Sequence changes in a nanobody against a DUF1573 domain-containing protein

The target is a DUF1573 domain-containing protein from Flavobacteriales.

Target sequence: MKNIFFLVTIAVLAFSCESEISEAELGEKTTVKIEPIYAGATPANSGDTVFQGGDVVKGDVINAKFKITNTGKIPLIIAGIKAGCGCTETTEVPKNPIAPGDFYIIEGKVKTAELSAKNINKYIKVEANVSPYPLMLRIKGNMK

Starting nanobody, numbered sequentially along the chain: EVQLVESGGGLVQAGGSLRLSCVASGITISDRWMAWYRQPPGNERDWVATIYKSATYYADSVKGRFTVSRDNAKNTLYLQMNSLEPEDTATYYCWDYDSKIWGQGTLVTVSS

In silico complex, binder last:
Amino acid sequence: MKNIFFLVTIAVLAFSCESEISEAELGEKTTVKIEPIYAGATPANSGDTVFQGGDVVKGDVINAKFKITNTGKIPLIIAGIKAGCGCTETTEVPKNPIAPGDFYIIEGKVKTAELSAKNINKYIKVEANVSPYPLMLRIKGNMK
Amino acid sequence: EVQLVESGGGLVQAGGSLRLSCVASGITISDRWMAWYRQPPGNERDWVATIYKSATYYADSVKGRFTVSRDNAKNTLYLQMNSLEPEDTATYYCWDYDSKIWGQGTLVTVSS
Repeated sequence: MKNIFFLVTIAVLAFSCESEISEAELGEKTTVKIEPIYAGATPANSGDTVFQGGDVVKGDVINAKFKITNTGKIPLIIAGIKAGCGCTETTEVPKNPIAPGDFYIIEGKVKTAELSAKNINKYIKVEANVSPYPLMLRIKGNMK
Repeated sequence: EVQLVESGGGLVQAGGSLRLSCVASGITISDRWMAWYRQPPGNERDWVATIYKSATYYADSVKGRFTVSRDNAKNTLYLQMNSLEPEDTATYYCWDYDSKIWGQGTLVTVSS
């Protein structure tokens, strides 16, 4: 016995929506300590949210690291880590909260091969339950 | 497939208590970061409480009135809500941080 039919449900499977914590859902804020991390000595002009890449040659990659420590009393939620340009690759968003006292390392890799400016000043936006929102991290360098 | 199913919501008078349950399947909730969120009518979802192992964390608006806990044998997360206020009226959601899965929610209505 044959059966037939079906309606080919042409489901427009437009999506599966992954649910994520949105900006509005971040809620109460914790406090953080931000430290750029260097392989060698810390440059004299280093700031909390600024990594100084120094002198670079076109084609080099600046490998910036920022240690973000949760100094507050509630979990740190990082919902987004976004670069300002395609020249910069960033660390993935952590899957889990960062507990009080714990830290997360955010890396930024600035590819200089297609940059033409002498002064490099790139940013990473960190979307988290902290002030300011978003938290701006900067990667600076001088192209020779 | 990860699923979270909330239950225990309902209508309660101010000053009353409710206990919400969130039954998980497809994951084992022990040693996971889990949370309760709530969405008041016409507003965004707000964080309520988070649990990880023995550590618990609460929003200021619920601290001292709400307690998050879990029963690993039943794979169930709980939210005990005491001294309820009309401002606690919301749909309450269970959240698993690692899989990024919400439950469908359970409505709590607190009448004055």

All structures and effects on binding described here come from computational prediction, and none has been measured in a laboratory.

Owing to Y58L + A59Y + K100H in the binder, the predicted complex weakens greatly. In the parent sequence, Y58 and A59 of CDR2 graze target E28, with Y58 also near target I74, while K100 of CDR3 lightly touches target S19 and E20. The variant has no reliable placement on the target. Such marginal contacts do not explain the loss, and no single change can be blamed.

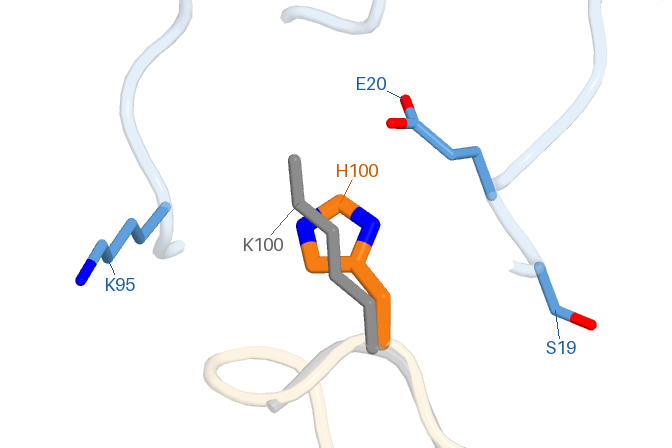
K100H is laid onto the parent pose near target S19, E20 and K95, with the old side chain gray, the new one orange and target residues blue. Each close-up shows one of several predicted models, with close polar atoms joined by dashes; a bond that most other predictions lack is treated as absent in the text.

The predicted outcome of Y97K is a large loss of binding. Binder Y97, in CDR3, rests against target I77 and P97, and with lysine there the model finds no convincing complex. A flexible, charged chain is probably a poor substitute for a broad ring on this nonpolar surface.

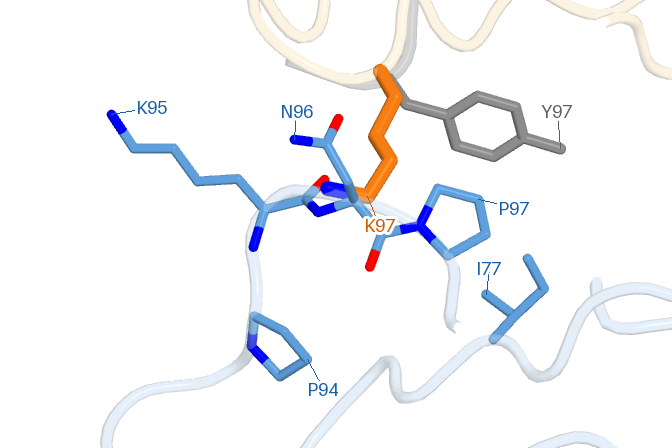
Y97K is overlaid on the parent pose beside target I77 and P97.

The computed binding call for W33M is a large loss. Binder W33, in CDR1, lies across target P75, N96, P97 and A99, whereas the methionine variant cannot be placed with confidence. Proline rings stack well on aromatic faces, so a side chain that is merely hydrophobic appears insufficient here.

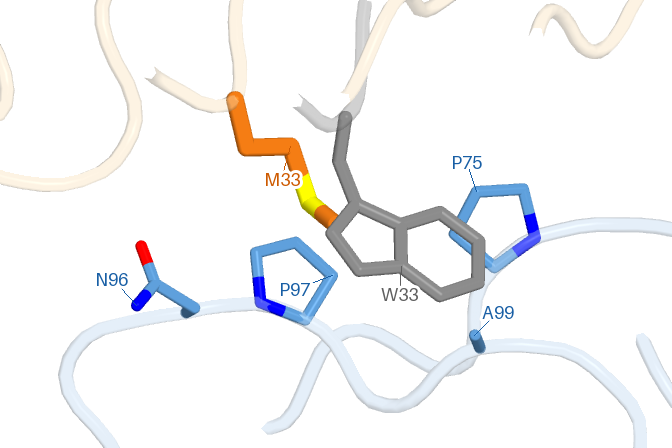
W33M is shown with target P75, N96, P97 and A99.

The model suggests that T50N + A59V + Y97R leaves affinity far lower than before. In the parent CDR2, T50 contacts target P75 and A59 brushes target E28. The variant, which has no dependable bound arrangement, again replaces the ring over target I77 and P97 with a positive charge. That may be enough to account for the loss, given Y97K, although the other changes could contribute.

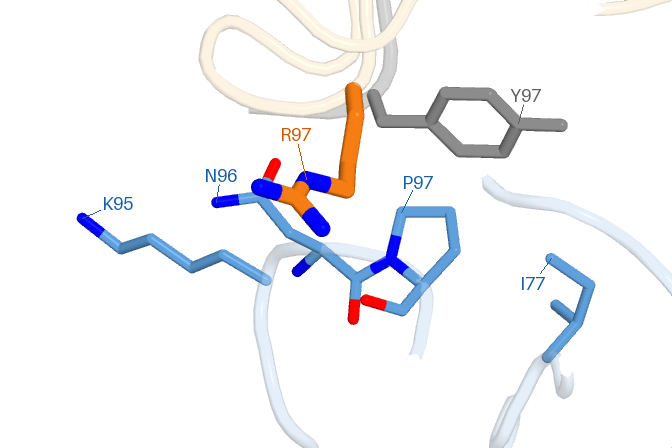
Y97R is superimposed on the parent pose near target I77, K95, N96 and P97.

Swapping in Y57F + Y97E + D98P is expected to leave a much weaker binder. Binder Y57, in CDR2, sits against target P75 and P100, and D98, in CDR3, just reaches target K95 and N96. The changes remove a hydroxyl, exchange the ring at 97 for an acid and constrain the CDR3 backbone. No credible complex results, and their separate effects are unresolved.

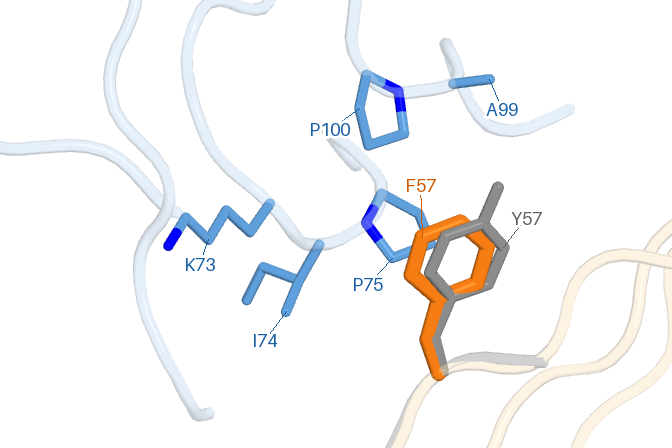
Y57F is laid onto the parent pose beside target P75 and P100.

W33F + A59L + D98N leaves the nanobody a much weaker binder in the prediction. Binder A59 and D98 make only glancing contacts in the parent sequence, while W33 covers the target patch around P75 and P97. The variant finds no settled position. Phenylalanine may be too small to replace tryptophan, but that change is not isolated here.

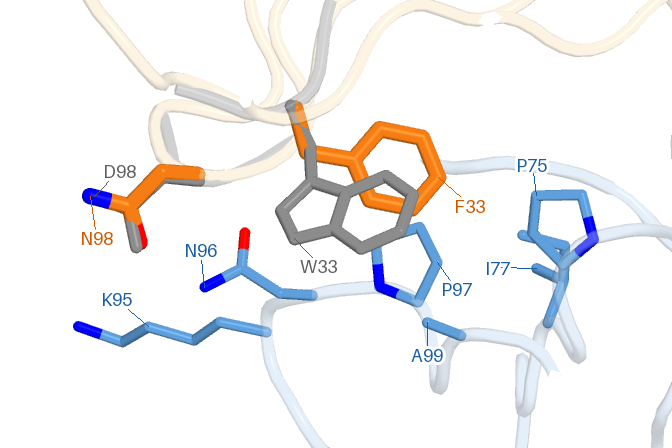
W33F + D98N is overlaid on the parent pose with target P75, K95, N96 and P97.

Owing to W33F + Y57R + D98F, the modelled complex weakens sharply. The ring at binder position 33 again shrinks, arginine replaces the tyrosine on target P75 and P100, and a bulky nonpolar group replaces the acid near target K95. No trustworthy interface remains, plausibly because both W33 and Y57 lose their fit against the target prolines.

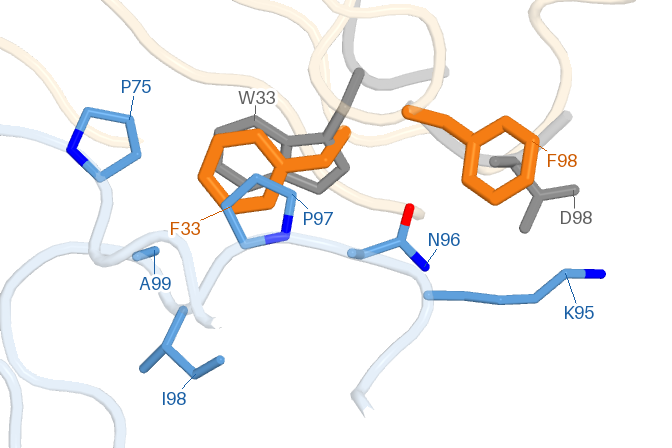
W33F + D98F is shown among target P75, K95, N96, P97 and A99.

The computed outcome of K53R is a large loss of binding. Binder K53, in CDR2, has no consistent contact with the target, and arginine preserves its charge, yet the model can no longer place the nanobody reliably. The contacts do not explain this result.

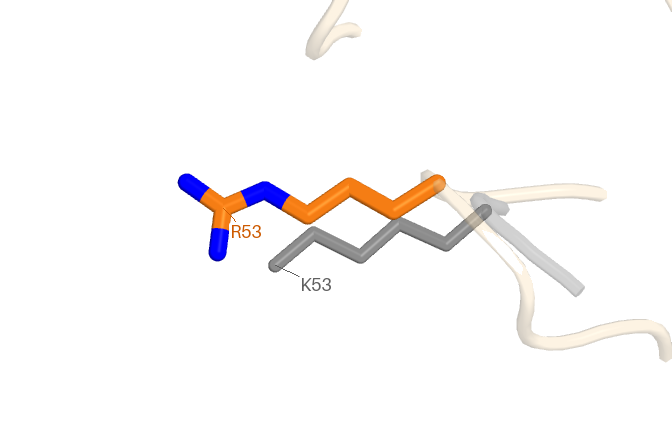
K53R is shown with no target residue close enough to be drawn.

The predicted binding call for Y97W is a gain. Tryptophan keeps the contacts with target I77 and P97 and also reaches target I21, suggesting that its larger ring system covers this nonpolar surface more fully. Elsewhere, binder K100 gains a hydrogen bond to the backbone of target K95, and binder W95 loses its contact with target S19. This variant becomes the parent sequence.

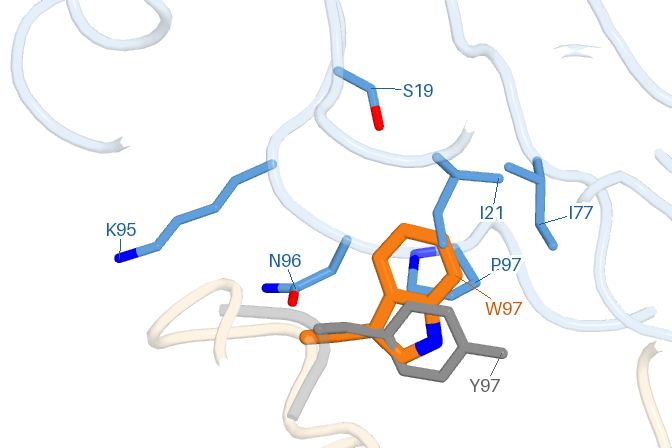
Y97W is shown with target I21, I77 and P97, with the old binder laid onto the new pose.

The model suggests that W97A leaves affinity far below that of the new parent sequence. A methyl group cannot span target I21, I77 and P97 as tryptophan does, and the variant has no well-defined binding position. The missing nonpolar surface is the likely cause.

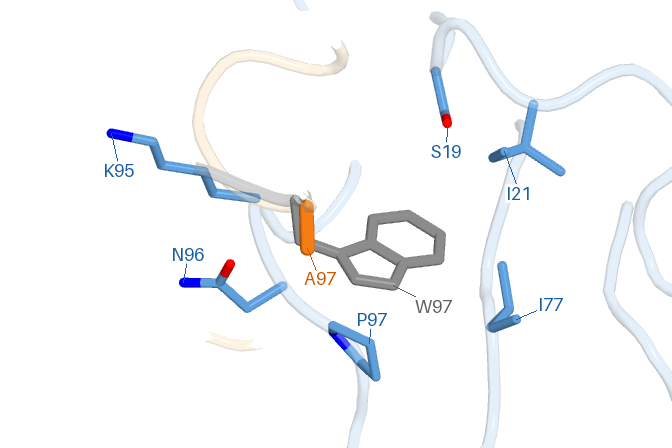
W97A is superimposed on the parent pose near target I21, I77 and P97.

Swapping in Y57G + Y58R + I101F is predicted to give a much weaker binder. Glycine removes the ring that meets target P75 and P100 and may loosen CDR2. Binder Y58 only skims target E28 and I74, and I101 of CDR3 has no persistent contact. Position 57 is therefore the leading suspect for the lack of a reliable complex, though the changes are not separated.

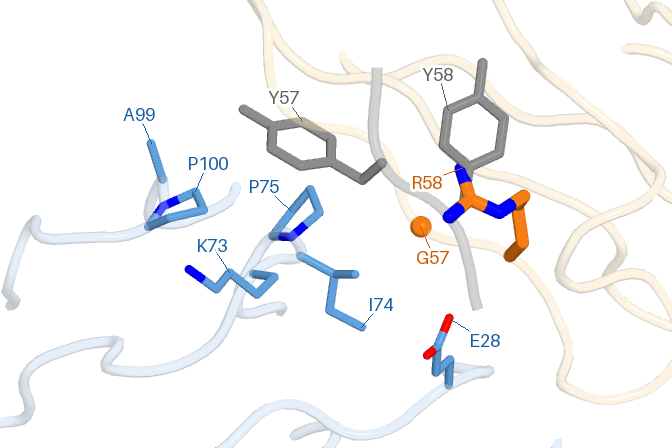
Y57G + Y58R is shown with target E28, I74, P75 and P100.

W97L leaves the nanobody a far weaker binder in the model. Leucine is hydrophobic, like target I21, I77 and P97, but yields no convincing bound structure. Together with the other substitutions at binder position 97, this suggests that the site needs a large, flat ring as well as nonpolar character.

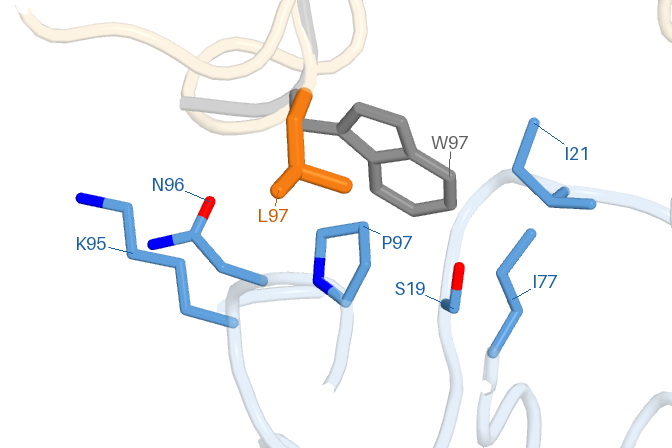
W97L is laid onto the parent pose beside target I21, I77 and P97.

Owing to A55T + Y58N + D98Q, the predicted complex strengthens. Binder position 55, in CDR2, has no steady contact before or after, and N58 keeps a light touch on target E28 while losing that on I74. Binder D98, which in the Y97W parent sequence lies against target K95 and forms a salt bridge with it, becomes a glutamine that only grazes target N96. These reduced contacts do not explain the gain, and no one change can take the credit. All three are carried forward with Y97W as the parent sequence.

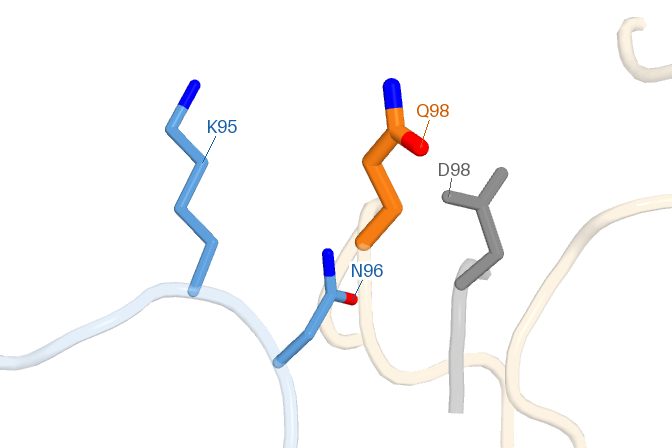
D98Q is shown beside target K95 and N96.

The expected outcome of N58T + W97L + I101V is a large loss of binding. Binder N58 scarcely meets target E28 and I101 has no regular partner, whereas W97 bridges target I21, I77 and P97. The variant cannot be positioned reliably, most likely because of W97L, which alone has the same effect in the preceding parent sequence.

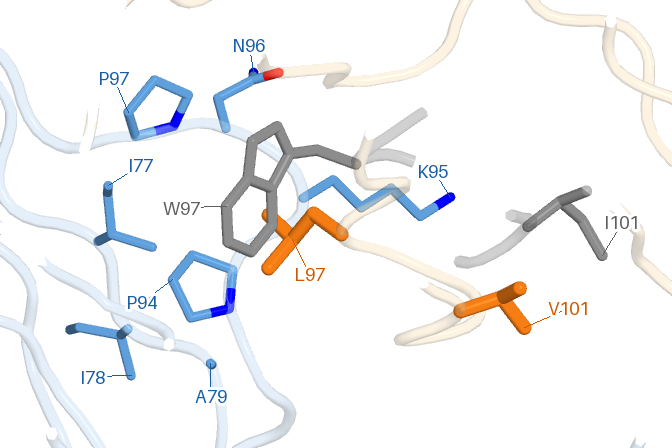
W97L + I101V is shown near target I77, K95, N96 and P97.

The modelled binding call for K100T is a large loss. Binder K100 now lies against target E18 and donates a hydrogen bond to the backbone of target K95. Threonine gives no dependable complex, probably because it is too short to make these contacts. It also lacks a positive charge to complement the nearby glutamate.

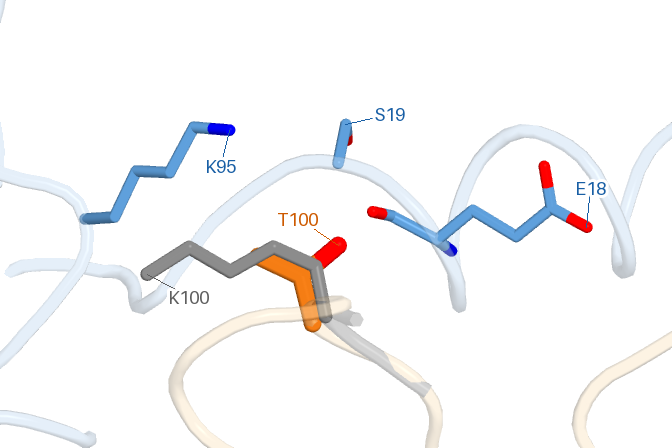
K100T is overlaid on the parent pose with target E18, S19 and K95.

The model suggests that Y57F leaves affinity lower than before. Phenylalanine still rests on target P75 and P100, so the contacts offer no direct explanation. Since only the hydroxyl is removed, that group appears to contribute, although no hydrogen bond partner is identified for it.

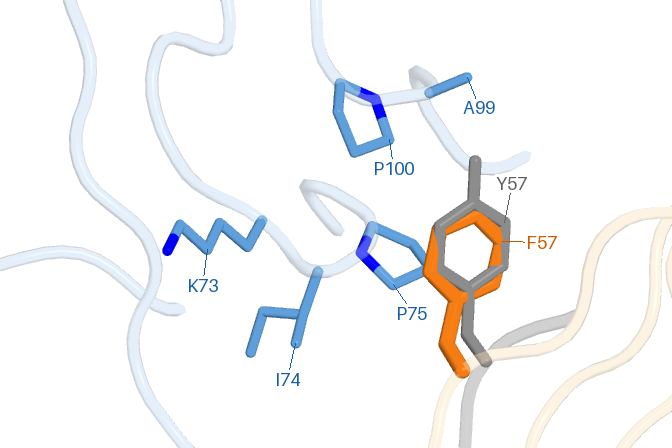
Y57F is shown with target I74, P75, A99 and P100.

Swapping in Y57S is expected to leave a much weaker binder. Serine offers a hydroxyl but no ring to cover target P75 and P100, and the nanobody loses its defined placement. Comparison with the milder loss from Y57F suggests that the ring supplies most of the value of this tyrosine.

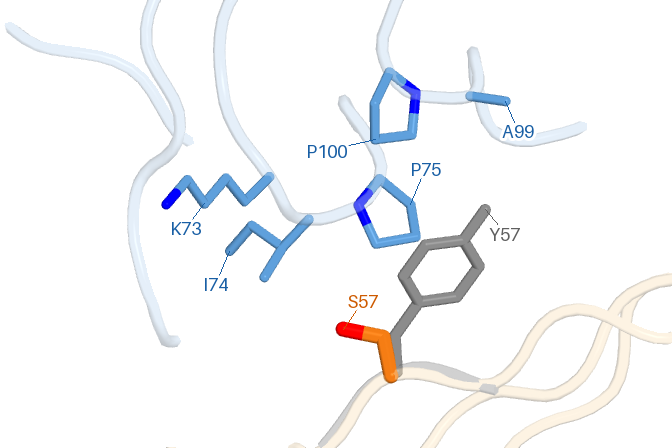
Y57S is superimposed on the parent pose near target P75 and P100.

The best design overall carries A55T + Y58N + Y97W + D98Q. Its predicted binding is far better than that of the starting nanobody, and its interface is modelled with moderate confidence.

Final sequence: EVQLVESGGGLVQAGGSLRLSCVASGITISDRWMAWYRQPPGNERDWVATIYKSTTYNADSVKGRFTVSRDNAKNTLYLQMNSLEPEDTATYYCWDWQSKIWGQGTLVTVSS

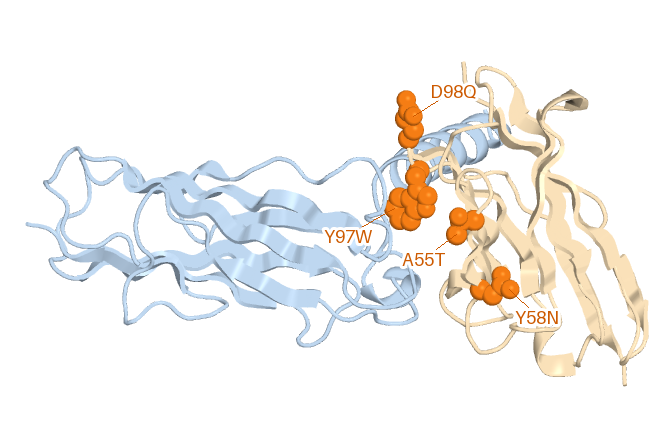
The whole final complex is shown with the target pale blue, the binder pale orange and the side chains of A55T + Y58N + Y97W + D98Q as orange spheres.

Against this target, the predictions favor large aromatic side chains laid over exposed prolines and isoleucines. The binder does best with tryptophan at 97 against target I21, I77 and P97, tryptophan at 33 against target P75, N96, P97 and A99, and tyrosine at 57 against target P75 and P100. Lysine is favored at binder position 100, where it reaches target E18 and the K95 backbone. Binder T55, N58 and Q98 are supported only as a set.

Framework residues complete the modelled interface, although no variant tests them. Binder W102 joins W95 of CDR3 on target I21, and binder W47 meets target I74. Binder Y37 and R45 contact target E25, the arginine through a salt bridge, and binder E44 touches target A24. Binder D60 makes a backbone hydrogen bond to target E28 despite their like charges.

The predictions disfavor charged, small or aliphatic residues at binder position 97, smaller side chains at 33, removal of the ring or hydroxyl at 57, and threonine at 100. They also favor keeping binder K53, where even a conservative change without steady target contact brings a large predicted loss.